# Side-chain substitutions in a minibinder against a Pseudomonas DUF551 protein

The target was a DUF551 domain-containing protein from Pseudomonas.

Target sequence: MSDWISVNDDRRPEHRCDLLVSVKYIRRHENEDGSPNDEEGSEVAMGEYVPVCNSRDLSYFDSYSSLHGDDWWITHWQPLPAPPTE

Starting binder sequence: PLPKLSPRERNALNRGLKILHDIMEKVGLPVVVDASKISVTDAGDIVIPFTFEGSTIPLTVDKDGKKSSLIKKLAKLSPAEVRRELAEAARQ

Predicted complex (target, then binder):
Amino acid sequence: MSDWISVNDDRRPEHRCDLLVSVKYIRRHENEDGSPNDEEGSEVAMGEYVPVCNSRDLSYFDSYSSLHGDDWWITHWQPLPAPPTE
Amino acid sequence: PLPKLSPRERNALNRGLKILHDIMEKVGLPVVVDASKISVTDAGDIVIPFTFEGSTIPLTVDKDGKKSSLIKKLAKLSPAEVRRELAEAARQ
Repeated sequence: MSDWISVNDDRRPEHRCDLLVSVKYIRRHENEDGSPNDEEGSEVAMGEYVPVCNSRDLSYFDSYSSLHGDDWWITHWQPLPAPPTE
Repeated sequence: PLPKLSPRERNALNRGLKILHDIMEKVGLPVVVDASKISVTDAGDIVIPFTFEGSTIPLTVDKDGKKSSLIKKLAKLSPAEVRRELAEAARQ
């Protein structure tokens, strides 16, 4: 069982907040012969949840990272862990 | 309730909602959308039915981000220009 929540799940944070997002991406490459060699992958970034009009249906997730490239989308989210208490 | 969307369609909706939210925040107006009326065209574009001064303006978010659109135009405008463009769109 994963502690990641799908963006297609109905669950949402109660308010605007910072959180972790899981991002799927496509990296576009070419082989030496010029044929495409695209790769999909996943990575974690810090991001946010933004409710619009106090509506979960109009809300969105975004990533603070500028490093995903041009072909990416958020698939999952989870809350940030609490900071250490030392 | 929002219709079921594929992950890529939901991402296109999220791009559109972020742009619209940023535009309306600069203008000082609320985002007024009936989520149940959001739709997907046969070409895969997202249509967000935005309400402005009692009229509904269909804002299209291109699936690939390549087509010109009113939402992209609004994103580049000053707050006063945004209000004029929305008023013009509402009359059509």

All structures and binding effects were predicted rather than measured, and experiments might show otherwise.

## Round 1: T51R/I71L

The starting binder served as the first template, meaning the best design so far. Neither its T51 (strand 2) nor its I71 (helix 2) touched the target consistently. With T51R/I71L in place, the design was predicted to bind far better and became the template.

Neither new side chain engaged the target, but binder R10 gained a hydrogen bond to the backbone of target L58, and binder N11 packed against target W72 instead of W73. Binder L17 and V31 lost contact with target L58 and V52, respectively. The benefit was probably indirect and could not be assigned to either substitution.

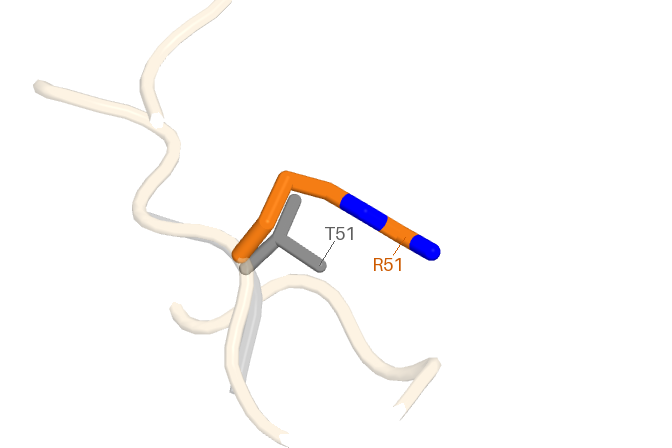
T51R is shown with the old binder overlaid on the new pose (old side chain gray, new orange); target residues, blue in close-ups, are too distant to appear. Dashes in these pictures mark polar contacts in a single prediction; some don't hold up in repeat predictions, and the text doesn't count them.

## Round 2: A35P/S78D

In the binder's loops, A35 rested against target L58, while S78 had no stable partner on the target. After A35P/S78D, the template remained by far the better predicted binder.

Binder P35 touched target D57 and L58, but binder R10 lost its hydrogen bond to the latter's backbone. Proline may have constrained the loop, although its effect was inseparable from that of the aspartate.

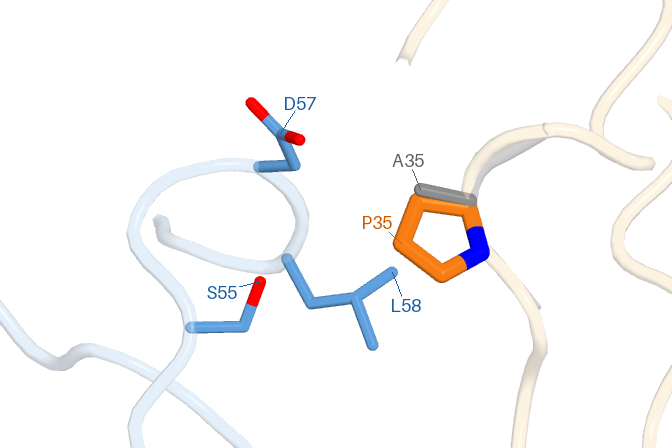
A35P is shown with target S55, D57 and L58, the old binder overlaid on the new pose.

## Round 3: I23V

Binder I23, in helix 1, made no lasting target contact. I23V was predicted to be unfavorable for binding and was dropped.

Valine also stayed clear of the target, while binder L17 regained contact with target L58. The contacts did not explain the decline.

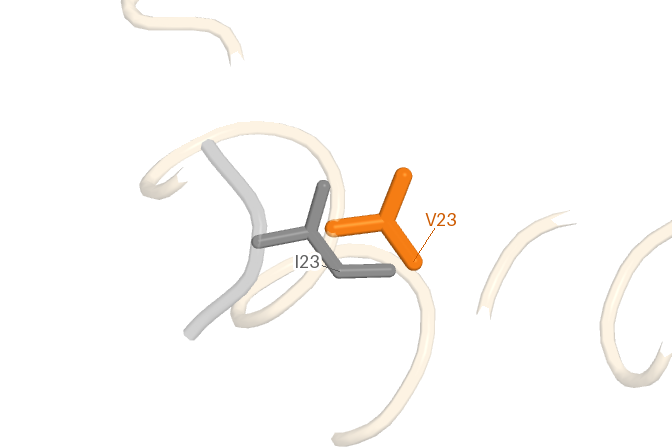
I23V is shown, with no target residue nearby.

## Round 4: A43D

Binder A43 lay in a loop without persistent target contacts. Applied to the template, A43D strongly disfavored predicted binding and was discarded.

The aspartate found no target partner, yet the binder shifted. Despite added packing against target V52 and L58, binder R10 lost its hydrogen bond to the target L58 backbone. The new charge may have acted indirectly by disturbing the loop.

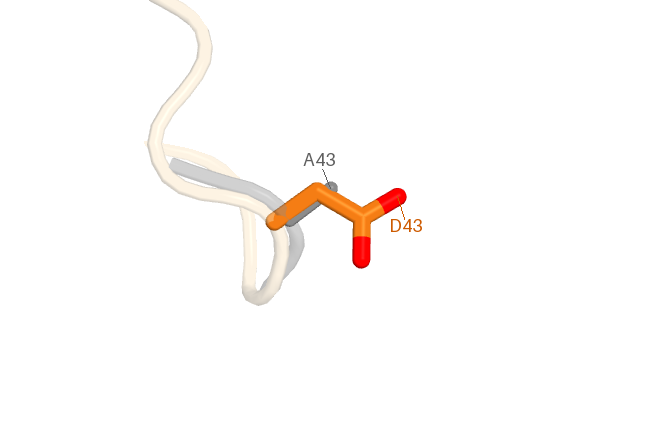
A43D is shown with the old binder overlaid on the new pose and no target residue nearby.

## Round 5: N14M/D22T

In binder helix 1, N14 lay against target Y60, and D22 formed a salt bridge with target R16. Carrying N14M/D22T, the design was expected to bind far worse, so the template stayed.

Methionine reached target Y60 and W72, but threonine could not keep the salt bridge. The binder moved, and its L2 and R10 lost hydrogen bonds to the target's D57–L58 segment. These polar losses plausibly outweighed the added packing, though either substitution could have been responsible.

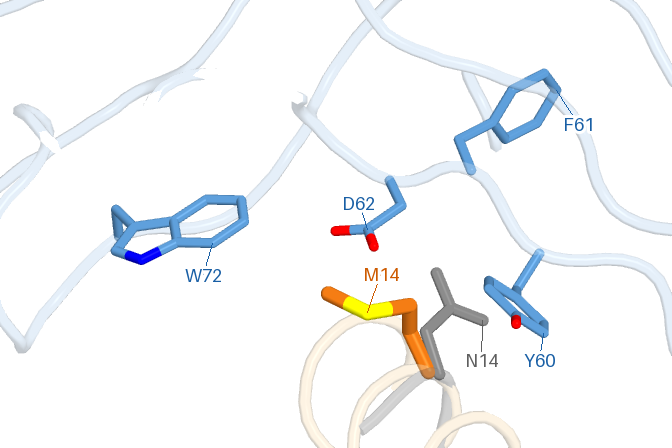
N14M is shown with target Y60, F61, D62 and W72, the old binder overlaid on the new pose.

## Round 6: R8K

Binder R8, in helix 1, packed against target D70. R8K was computed to be highly unfavorable for binding and was not kept.

Lysine held no stable target contact. The binder repositioned, separating its P7 from target W73 and bringing its R10 near the similarly charged target R12. Positive charge alone apparently could not replace arginine's longer reach and flat guanidinium group.

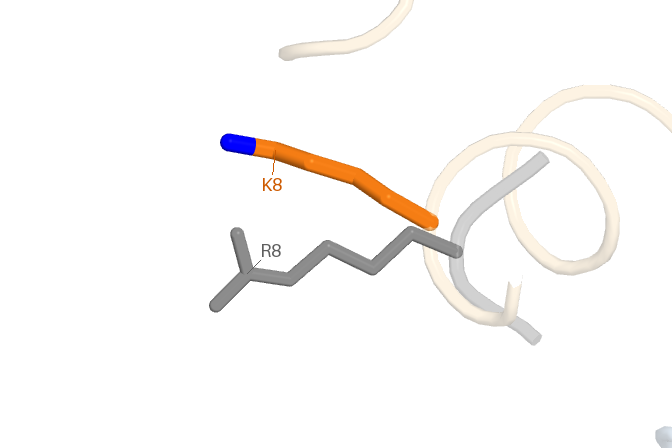
R8K is shown with the old binder overlaid on the new pose and no target residue in range.

## Round 7: K72E

Binder K72, in helix 2, had no regular contact with the target. K72E was binding-neutral in the prediction, and the template was retained.

Glutamate likewise made no stable contact, suggesting that charge at this position mattered little to the interface.

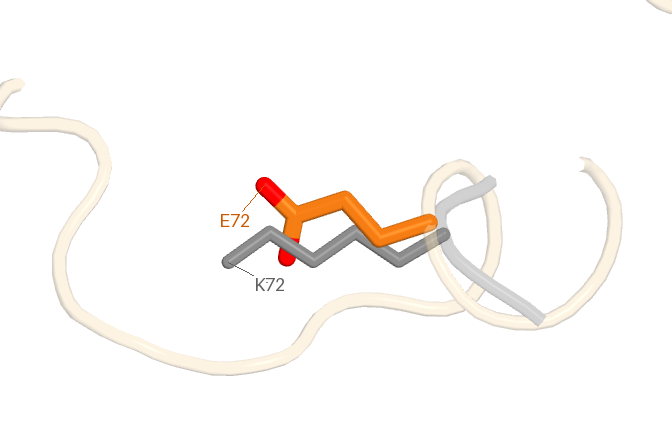
K72E is shown, with no target residue close enough to draw.

## Round 8: L59A

Binder L59, in strand 3, did not steadily engage the target. With L59A, the design was predicted to bind better and became the template.

Alanine made no lasting target contact either, so the interface offered no explanation. The smaller side chain may have altered packing within the binder.

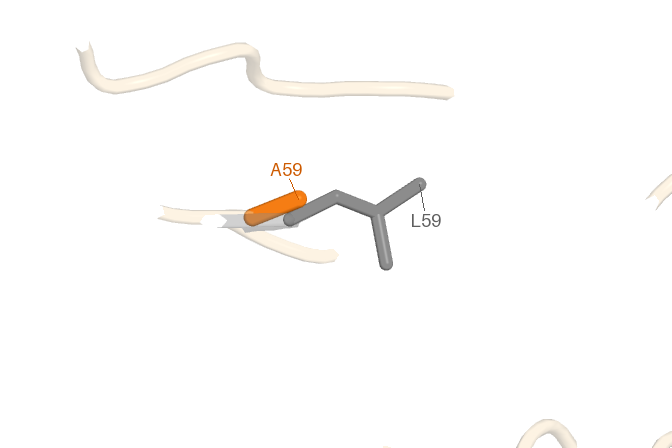
L59A is shown, with no target residue nearby.

## Round 9: A89E

Binder A89, in helix 3, lacked a consistent target partner. The A89E variant roughly matched the template as a predicted binder and was not adopted.

Glutamate found no partner either, which was probably why the added charge was tolerated.

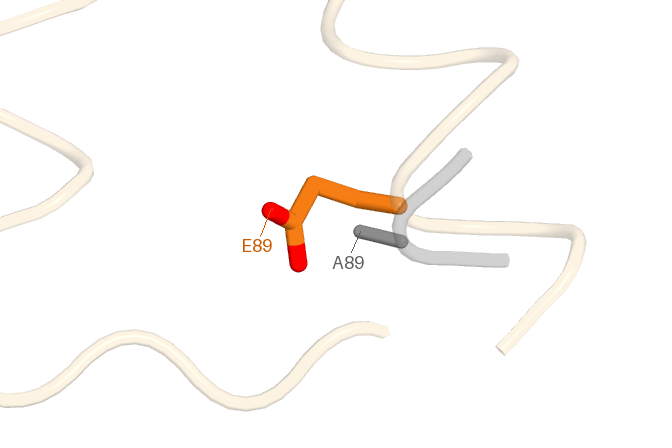
A89E is shown, with no target residue in range.

## Round 10: L2F/R10A

Binder L2, in the N-terminal loop, packed against target D57 and hydrogen-bonded to it through its own backbone. Binder R10, in helix 1, bonded to the backbone of target D57, L58 and S59. L2F/R10A was highly unfavorable for modelled binding and was rejected.

Phenylalanine only grazed target D57, and alanine scarcely reached target N8. In the shifted complex, binder N14 gained contacts with target F61, but binder R8 lost a salt bridge to target D71, and binder N11 its hydrogen bond to target W72. Removing arginine's hydrogen-bond donors was a plausible cause, though L2F may have contributed.

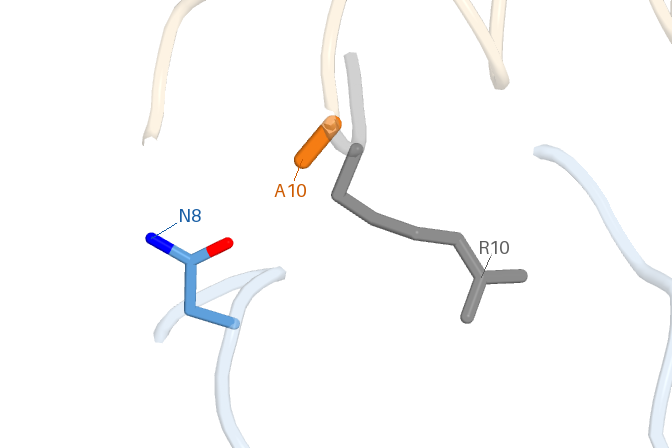
R10A is shown with target N8, the old binder overlaid on the new pose.

## Round 11: P1R

Binder P1, at the N terminus, only brushed target D57. Applied to the template, P1R strongly disfavored computed binding and was set aside.

Arginine made equally marginal contact despite its complementary charge. The hydrogen bond from binder L2 to target D57 disappeared, as did the salt bridge from binder R8 to target D71. Proline's rigidity may have helped position the terminus.

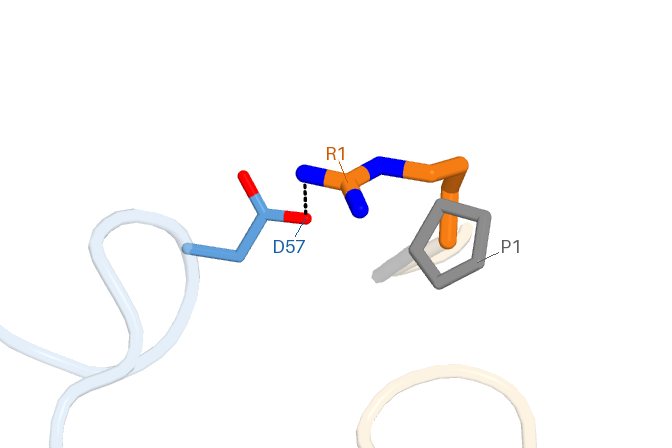
P1R is shown beside target D57.

## Round 12: I23V

Binder I23 still had no lasting target contact in the template, which now carried L59A. With I23V in place, the design was predicted to bind better and became the template.

Valine added no target contact. Because the same substitution had been unfavorable in round 3, before L59A, binder positions 23 and 59 appeared to be coupled, perhaps through internal packing.

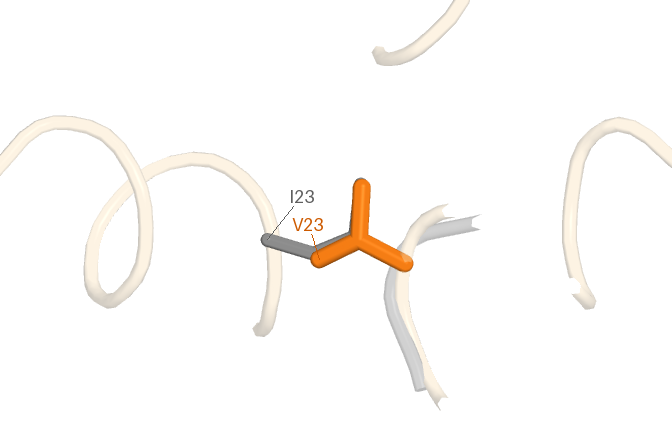
I23V is shown, with no target residue close enough to draw.

## Round 13: R10E

Binder R10 donated hydrogen bonds to the backbone of target D57 and L58. Against the R10E variant, the template remained much the better predicted binder.

The variant could not be placed reliably on the target, leaving its contacts unknown. Glutamate's carboxylate cannot donate hydrogen bonds to backbone carbonyls and may also have been repelled by target D57.

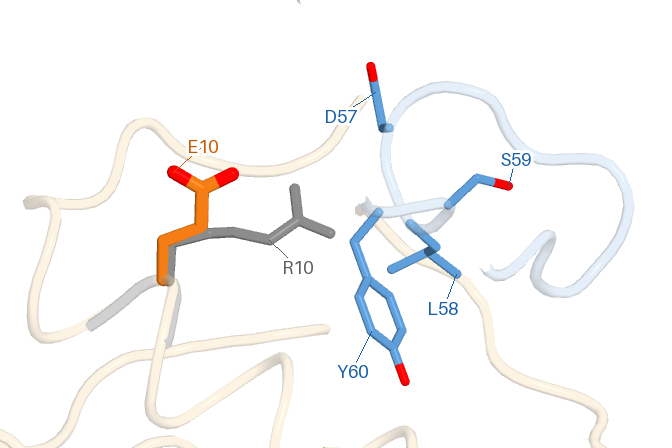
R10E is shown with target D57, L58, S59 and Y60, the variant overlaid on the earlier pose.

## Round 14: R10Q

Binder R10, bonded to the target's D57–L58 backbone, was next replaced with glutamine. R10Q was predicted to be very unfavorable for binding and was dropped.

Glutamine formed no stable target contact. Binder L2 lost its hydrogen bond to target D57, and binder L17 its packing against target V52. The neutral amide was probably too short, or too weak a donor, to replace arginine.

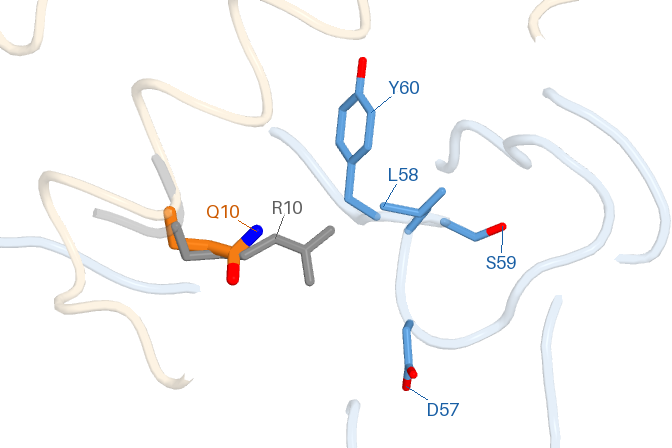
R10Q is shown with target D57, L58, S59 and Y60.

## Round 15: R8K

In this template, binder R8 both lay against target D70 and formed a salt bridge with target D71. Introducing R8K strongly disfavored modelled binding, and the template stood.

Lysine kept neither interaction, and binder L17 parted from target V52. As in round 6, the acidic loop seemed to need arginine's geometry.

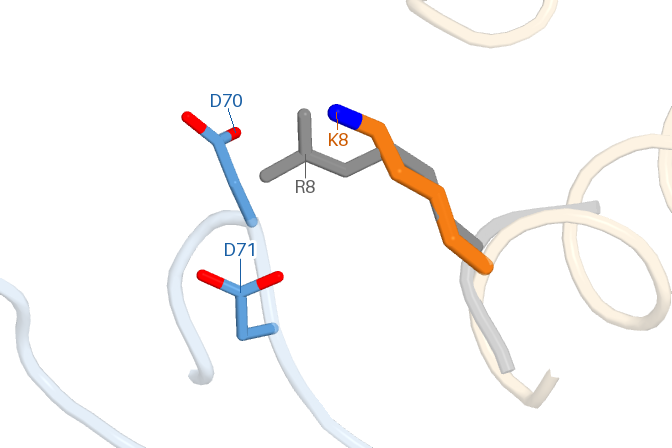
R8K is shown with target D70 and D71.

## Round 16: R10N

Asparagine was substituted for binder R10, which held the backbone of target D57 and L58. With R10N, the design was expected to bind far worse and was not retained.

Asparagine bonded to target N8 instead, and the binder shifted. Some packing was gained elsewhere, but binder L2 left target D57, and binder P7 left target W73. Like glutamine, this shorter side chain apparently could not secure the target loop.

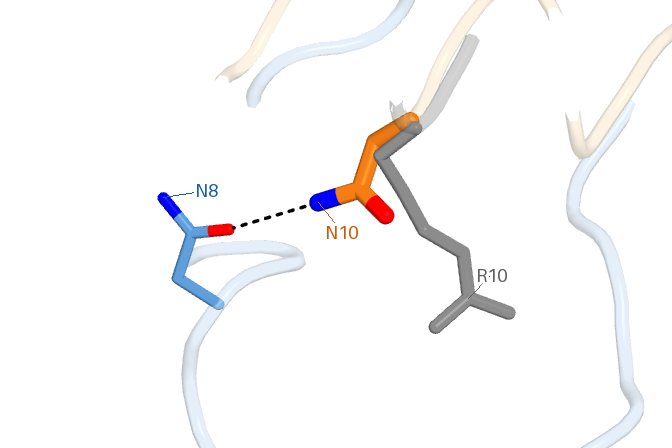
R10N is shown with target N8, the old binder overlaid on the new pose.

## The final design

The best design came from round 12 and carried I23V/T51R/L59A/I71L. It was predicted to bind far better than the starting binder, with a confidently modelled interface.

Final binder sequence: PLPKLSPRERNALNRGLKILHDVMEKVGLPVVVDASKISVTDAGDIVIPFRFEGSTIPATVDKDGKKSSLLKKLAKLSPAEVRRELAEAARQ

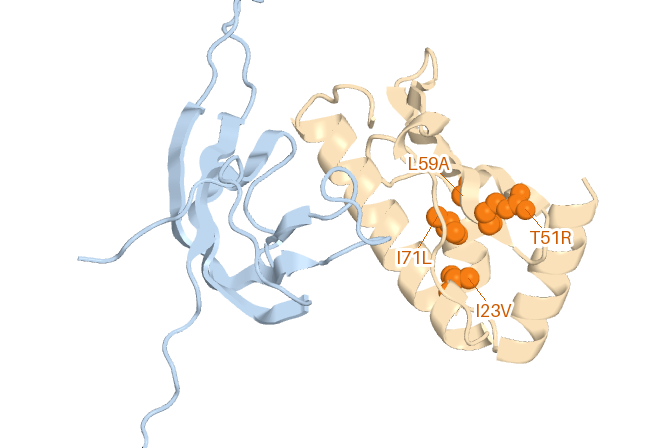
The final complex is shown with the target pale blue, the binder pale orange and the side chains that differ from the start as orange spheres.

## What the predictions favored

The predictions most clearly favored arginine at binder positions 8 and 10. R8 packed against target D70 and paired with D71, while R10 hydrogen-bonded to the backbone of target D57 and L58. Lysine at position 8, or glutamate, glutamine or asparagine at position 10, sharply weakened predicted binding. At binder position 1, proline was preferred to arginine.

The remaining interface positions were never varied alone, so their preferences could only be inferred from contacts. Nonpolar binder side chains supplied packing: P7 against target W73, L17 against target V52 and Y60, and V33 and A35 against target L58. Binder L2 held target D57 through packing and a backbone hydrogen bond. Among polar residues, binder N11 packed against target W72 and bonded to its backbone, binder N14 and K18 lay against target Y60, and that lysine formed salt bridges with target E48 and D62.

Every retained substitution lay outside the stable contacts, and the value of I23V depended on its background. Overall, the predictions favored preserving the N-terminal loop and the contact face of helix 1, adjusting the supporting scaffold, and avoiding extra packing that came at the cost of hydrogen bonds to the target's D57–L58 loop.